User: The site on Cse2/CasB, a type I-E CRISPR-associated protein, mixes alanines and aromatic rings with charged and polar side chains. How can a small helical binder cover the nonpolar surface while satisfying the polar groups beside it?

The target sequence is: MNTQSTNRRSAFVDYLFQRCQQDKGFAARMRRGDNPATEYQCWETLAAFGVNLEYANDRLPFALIAAAVARSDQTENGDLRIGQAIACAFKEGNQSEQAKARLRRLLACEDTEEVCRILRPLLRLIQSRITQPLDYAALLEDLCWFHKSSSQKKARWAQQFYHNPAEKNQGAA

The starting 65-residue minibinder is: QFISIALLRDPLRFIQSLMRKAKARGDDYSYFEYANFAAWLRRQIEIEKRRRRENGGGDDDDDDQ

Predicted structure:
Amino acid sequence: MNTQSTNRRSAFVDYLFQRCQQDKGFAARMRRGDNPATEYQCWETLAAFGVNLEYANDRLPFALIAAAVARSDQTENGDLRIGQAIACAFKEGNQSEQAKARLRRLLACEDTEEVCRILRPLLRLIQSRITQPLDYAALLEDLCWFHKSSSQKKARWAQQFYHNPAEKNQGAA
Amino acid sequence: QFISIALLRDPLRFIQSLMRKAKARGDDYSYFEYANFAAWLRRQIEIEKRRRRENGGGDDDDDDQ
Repeated sequence: MNTQSTNRRSAFVDYLFQRCQQDKGFAARMRRGDNPATEYQCWETLAAFGVNLEYANDRLPFALIAAAVARSDQTENGDLRIGQAIACAFKEGNQSEQAKARLRRLLACEDTEEVCRILRPLLRLIQSRITQPLDYAALLEDLCWFHKSSSQKKARWAQQFYHNPAEKNQGAA
Repeated sequence: QFISIALLRDPLRFIQSLMRKAKARGDDYSYFEYANFAAWLRRQIEIEKRRRRENGGGDDDDDDQ
């Protein structure tokens, strides 16, 4: 079941990175996925990748990631996981009370709509503070499965956060 | 849901490029996964072409050029 869906999600993210670099009008339409009033501007692209627009558990994650990729300075998908990224966005890393508060708010989410709504400003914050490339394909996968396995996703995000110590916040990799 | 044919062809070309890359590196698993998606995209294009012919009052000559 999810093997084909996983490849479609990865291909969607790769396509966005390539197309947004080559077509600024397309990138502008994808960035509109960040606002409920303009989300529809990315819907045809979502549908071209098999997203059922009436199914919010897929539509909302795809729209969120489309907008985030379109805003990103990255040129391709990266490997930084979301829990690591939250820690890296603060100078004190996983010792930062502000970073811990952001993680706690994310872990308190109970459904897909809420987690996407909380992630929207958090992703903007992360993008403004770090240059290490995020793994948007993995995040999209986590969000599409959130409604079925939220406890597992939350545990994984917390492990990512706490396994990324704060001794130096610049990218050693 | 109704998707423009042009909007489907661009992702199709992209997926076909991923198929070529997967074949070049010997990644059979990804190649077949992308091939399945490309087949789905081709089917969506054919469904939309048939829908346009049916909604266009029986005029279907534009596909022959």

Model: It begins with two helices against the site, the first along target Tyr15 and Ala48, the second along target Asn7, Arg8 and Gly50. All structures and outcomes here are computational estimates, not measurements. Each candidate is compared with the parent, the best design so far.

User: What happens with tyrosine in place of Pro11 and leucine in place of Phe14, in the binder's first helix?

Model: The pair is predicted to be deleterious. In the parent, Pro11 rests against target Tyr15 and Phe49, while Phe14 lies across target Asp14, Tyr15 and Gln18. The candidate has no reliable modelled position on the target, so its contacts are unknown, and this result cannot separate the substitutions.

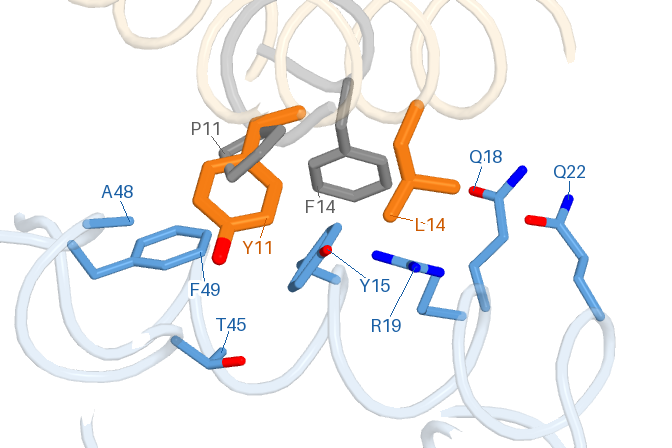
Tyrosine in place of Pro11 and leucine in place of Phe14, with old side chains gray, new ones orange, and target residues, including Tyr15, Gln18 and Phe49, blue. Throughout, dashed lines are the polar contacts of just the one model drawn; a bond that most other predictions lack is treated as absent in the text.

User: And tyrosine in place of Phe14 alone?

Model: It is predicted to destabilize the complex. Tyrosine keeps the ring that meets target Asp14, Tyr15 and Gln18, but adds a hydroxyl. That group may lack room or a hydrogen-bond partner, though the candidate's placement is too uncertain to tell.

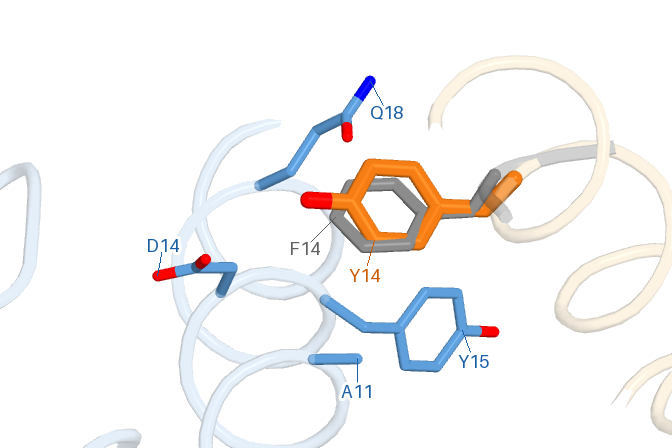
Tyrosine in place of Phe14, beside target Ala11, Asp14, Tyr15 and Gln18.

User: What about histidine in place of Gln1 together with tyrosine in place of Phe14?

Model: This is also predicted to be deleterious. Binder Gln1, in the opening loop, only grazes target Ala47 and Leu53, and neither new side chain can be located reliably. The tyrosine is unfavorable alone, so histidine need not be responsible.

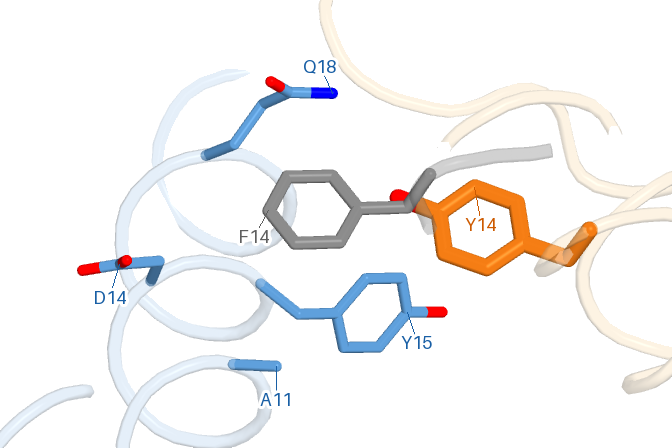
Tyrosine in place of Phe14, overlaid on the parent's pose near target Asp14, Tyr15 and Gln18.

User: Suppose tyrosine in place of Phe14 comes with serine in place of Glu33?

Model: The combination is predicted to destabilize the complex. Glu33, in the binder's second helix, hydrogen-bonds to target Asn7 in the parent, but no dependable arrangement emerges for the candidate. With tyrosine again present, serine's own effect is unclear.

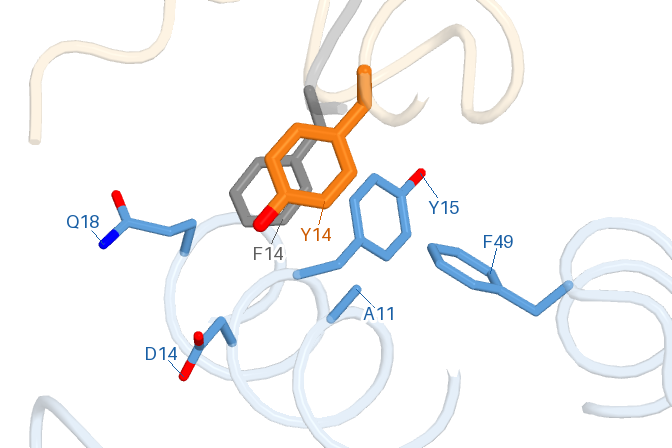
Tyrosine in place of Phe14, with target Asp14, Tyr15, Gln18 and Phe49.

User: How does tyrosine in place of Glu33 fare?

Model: It is predicted to be deleterious. Glutamate both nestles against target Asn7 and hydrogen-bonds to it. A bulky, rigid ring may fit that polar spot poorly, although the new contacts are unresolved.

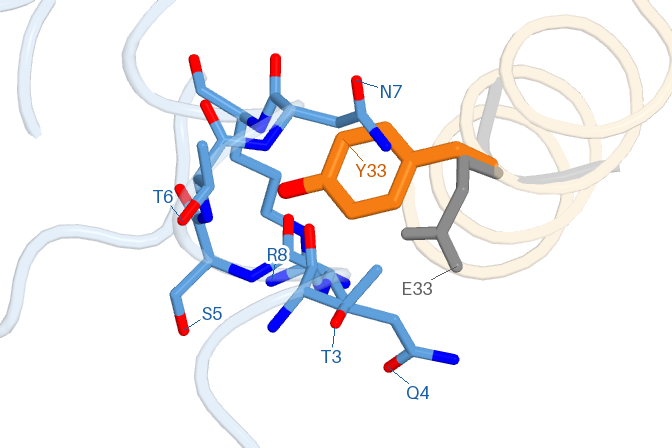
Tyrosine in place of Glu33, overlaid on the parent's pose near target Ser5, Asn7 and Arg8.

User: What does glutamate in place of Tyr29 do?

Model: It is predicted to be neutral, so the parent stays. Tyr29, in the binder's second helix, just brushes target Asn7, and glutamate makes no lasting contact. The ring apparently contributes little to the interface.

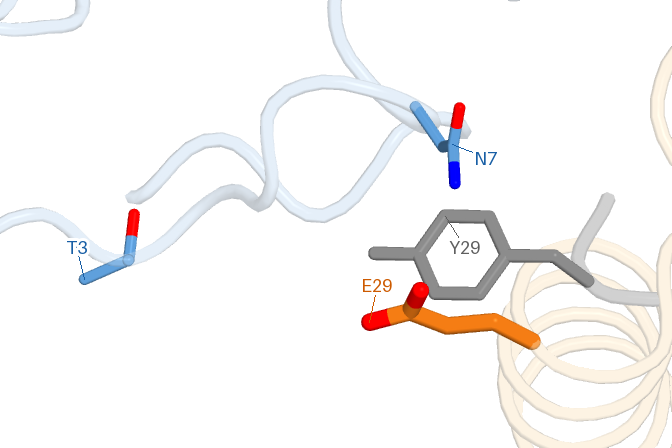
Glutamate in place of Tyr29, near target Thr3 and Asn7.

User: And tryptophan in place of Phe37?

Model: That substitution is predicted to destabilize the complex. From the binder's second helix, Phe37 presses against target Arg8 and Phe49. Tryptophan yields no trustworthy docking arrangement, perhaps because its double ring is too large for that space.

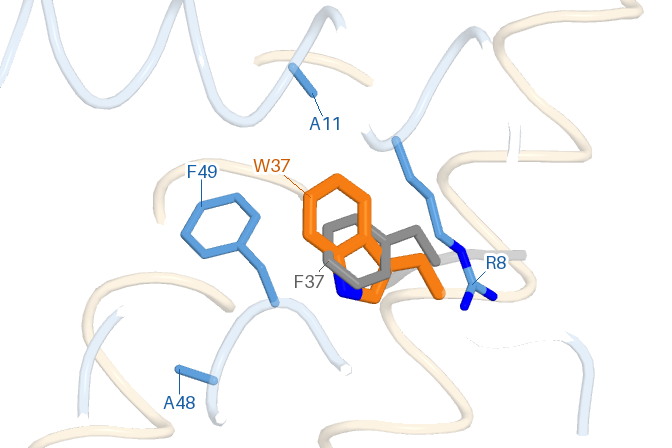
Tryptophan in place of Phe37, among target Arg8, Ala11, Ala48 and Phe49.

User: What about serine in place of Glu33 with tyrosine in place of Asn36?

Model: Together they are predicted to be neutral, and neither is carried forward. Serine preserves glutamate's packing and hydrogen bond with target Asn7, suggesting that this contact needs no negative charge. On the same binder helix, Tyr36 reaches target Gln4, whereas Asn36 has no steady partner. The individual effects could be negligible or could cancel.

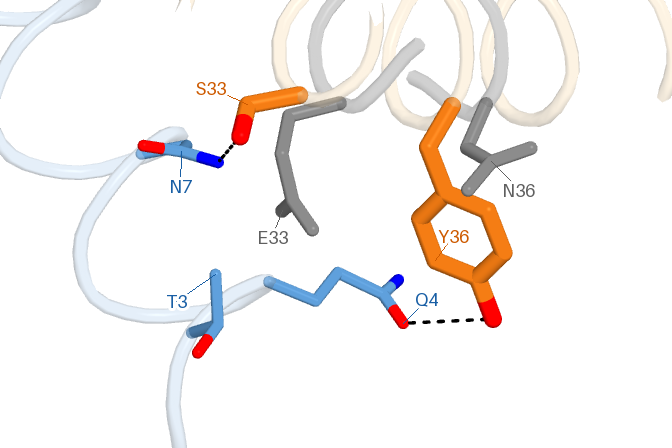
Serine in place of Glu33 and tyrosine in place of Asn36, near target Thr3, Gln4 and Asn7.

User: How about arginine in place of Leu8?

Model: Arginine is predicted to be deleterious here. Leu8, in the binder's first helix, covers target Ala48, whose methyl group suits a hydrocarbon neighbor. The candidate cannot be positioned with confidence, but bringing a charge onto that nonpolar surface is a plausible cost.

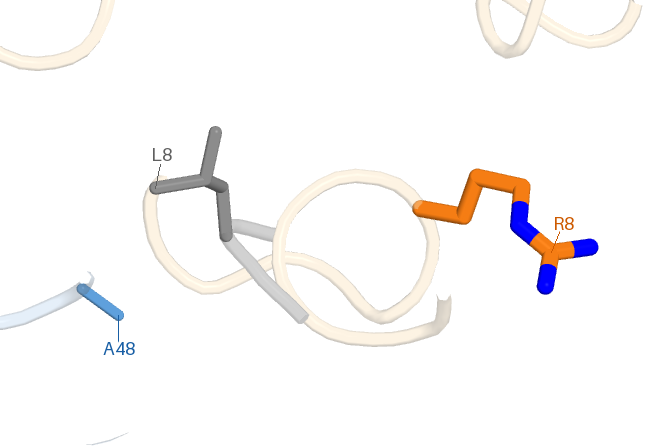
Arginine in place of Leu8, overlaid on the parent's pose beside target Ala48.

User: What follows from tyrosine in place of Gln1 and leucine in place of Ile15?

Model: They are predicted to destabilize the complex. In the parent, Gln1 skims target Ala47 and Leu53, and Ile15 in the first helix hardly reaches target Ala11. The candidate's placement is uncertain, and such marginal contacts do not explain the loss.

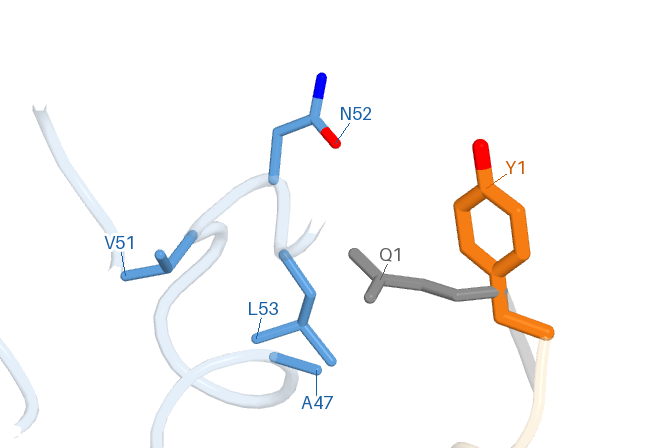
Tyrosine in place of Gln1, near target Ala47, Val51, Asn52 and Leu53.

User: And isoleucine in place of Trp40?

Model: This candidate is predicted to be deleterious. Trp40, in the binder's second helix, lies against target Gly50. Glycine leaves its backbone accessible to a broad, flat ring, which a short, branched side chain probably cannot imitate. Where isoleucine would sit remains unclear.

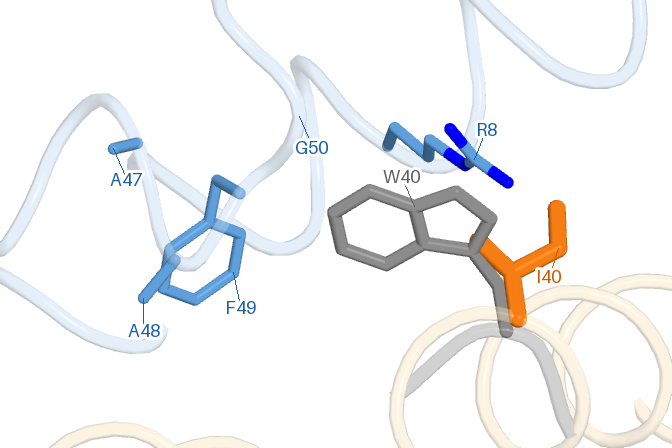
Isoleucine in place of Trp40, overlaid on the parent's pose near target Ala48, Phe49 and Gly50.

User: What does leucine in place of Phe14 do by itself?

Model: It is predicted to destabilize the complex, with no reliable geometry to replace the ring's packing on target Asp14, Tyr15 and Gln18. Leucine stays hydrophobic and tyrosine stays aromatic, yet both fare worse, suggesting a preference for a flat ring without a polar tip.

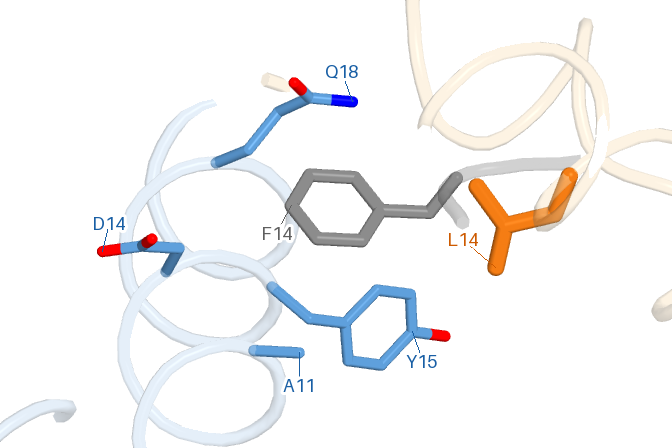
Leucine in place of Phe14, overlaid on the parent's pose near target Asp14, Tyr15 and Gln18.

User: How about arginine in place of Leu18?

Model: It is predicted to be beneficial, and this candidate becomes the parent. Leu18, in the binder's first helix, touches target Ala11, while arginine lies against target Asp14 and forms a salt bridge with it. That charge pairing probably explains the gain, and the contrast with binder position 8, which faces an alanine.

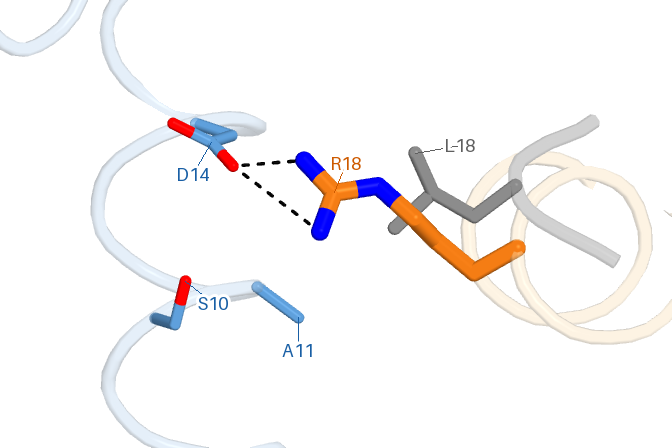
Arginine in place of Leu18, beside target Ser10, Ala11 and Asp14.

User: On that parent, what about asparagine in place of Tyr34?

Model: It is predicted to be strongly deleterious. Tyr34, in the binder's second helix, leans on target Asn7. The much smaller amide may give up useful packing, but there is no dependable structure to confirm that.

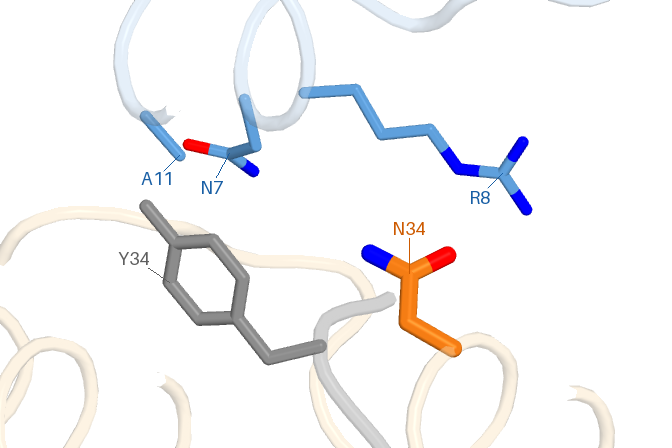
Asparagine in place of Tyr34, overlaid on the parent's pose near target Asn7, Arg8 and Ala11.

User: And asparagine in place of Tyr34 with leucine in place of Gly57?

Model: This pair is predicted to stabilize the complex, and both substitutions join Arg18 in the parent. Binder Asn34 replaces the ring's packing with a hydrogen bond to target Asn7, a natural pairing of amides. Elsewhere, binder Asp10 regains a hydrogen bond to target Tyr15, and binder Arg18 picks up target Ala11 as binder Phe14 loses it. Hydrogen bonds from binder Ser30 to target Asn7 and from binder Glu33 to target Ser5 disappear.

Only Leu57 distinguishes this candidate from the previous one, yet that binder loop position has no steady target contact before or after. The contacts do not explain the reversal.

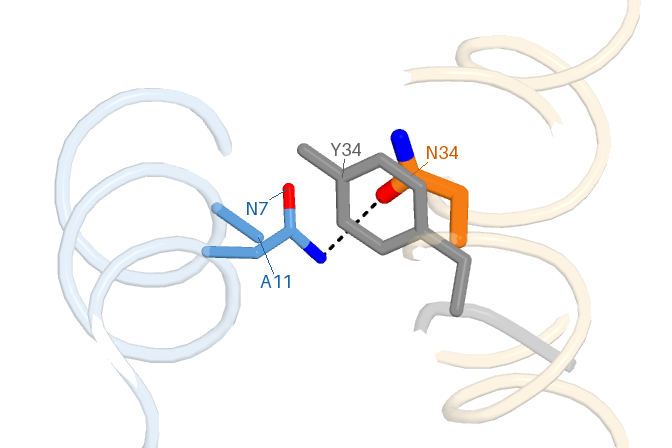
Asparagine in place of Tyr34, beside target Asn7 and Ala11.

User: What happens with isoleucine in place of Asp10 and glutamine in place of Asn34?

Model: They are predicted to destabilize the complex greatly, and no credible placement emerges. Asp10, in the binder's first helix, hydrogen-bonds to target Tyr15 and forms a salt bridge with target Arg19, and isoleucine's side chain can do neither. Glutamine's extra length might also upset the hydrogen bond to target Asn7. Either substitution, or both, could be responsible.

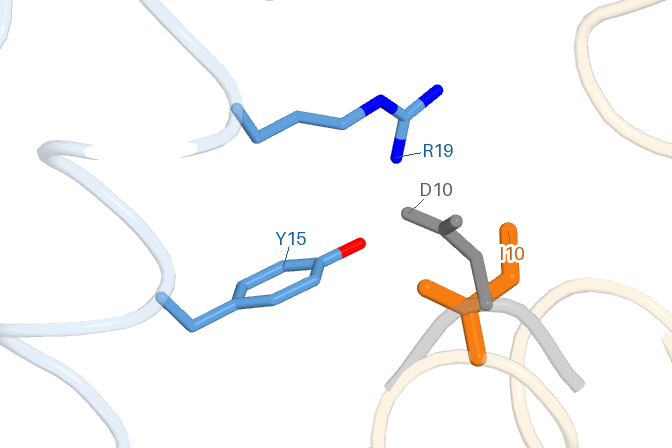
Isoleucine in place of Asp10, beside target Tyr15 and Arg19.

User: And isoleucine in place of Pro11?

Model: It is predicted to be strongly beneficial and is carried forward. Isoleucine keeps proline's contacts with target Tyr15 and Phe49 and adds target Ala48. Binder Leu7 and Trp40 also close onto that alanine, and binder Ser4 gains a backbone hydrogen bond to target Glu44. Isoleucine probably fills the nonpolar patch more fully, and restoring the backbone NH that proline lacks may help the first helix. The earlier tyrosine here came with an unfavorable second substitution, so it sets no clear size limit.

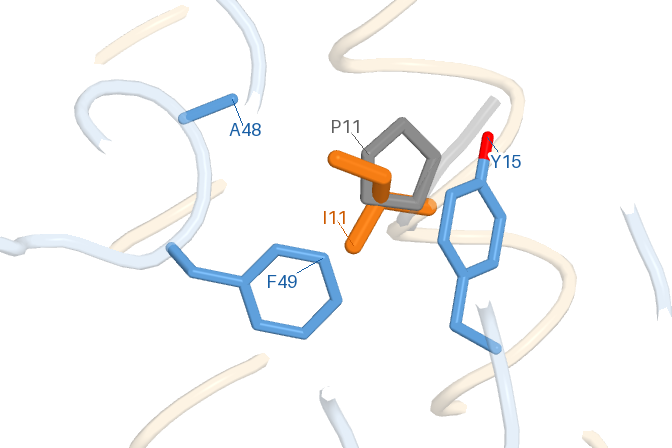
Isoleucine in place of Pro11, against target Tyr15, Ala48 and Phe49.

User: Which design is best overall?

Model: It combines isoleucine in place of Pro11, arginine in place of Leu18, asparagine in place of Tyr34 and leucine in place of Gly57. Together they are predicted to stabilize the complex greatly relative to the start, with a confidently modelled interface.

Its sequence is: QFISIALLRDILRFIQSRMRKAKARGDDYSYFENANFAAWLRRQIEIEKRRRRENGLGDDDDDDQ

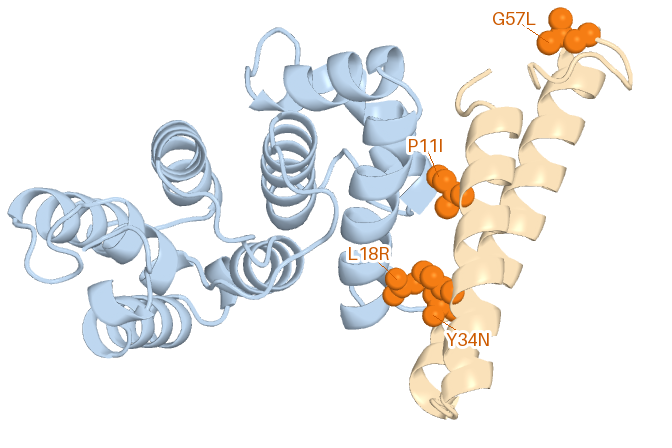
The whole final complex, with the target pale blue, the binder pale orange, and side chains that differ from the start as orange spheres.

User: So what does this target want from a binder?

Model: The predictions favor a closely fitted nonpolar core. Aliphatic side chains at binder positions 7, 8 and 11 cover target Ala48, with Ile11 also meeting target Tyr15 and Phe49. Phenylalanine is preferred at binder positions 14 and 37, and tryptophan at 40.

Around that core, they favor complementary charges: binder Asp10 opposite target Arg19, and binder Arg18 opposite target Asp14. Polar side chains at binder positions 33 and 34 meet target Asn7, although Asn34 is favored only alongside Leu57.

Within the binder, the predictions argue against arginine at 8, tyrosine or leucine at 14, tyrosine at 33, tryptophan at 37, isoleucine at 40, and pairing isoleucine at 10 with glutamine at 34.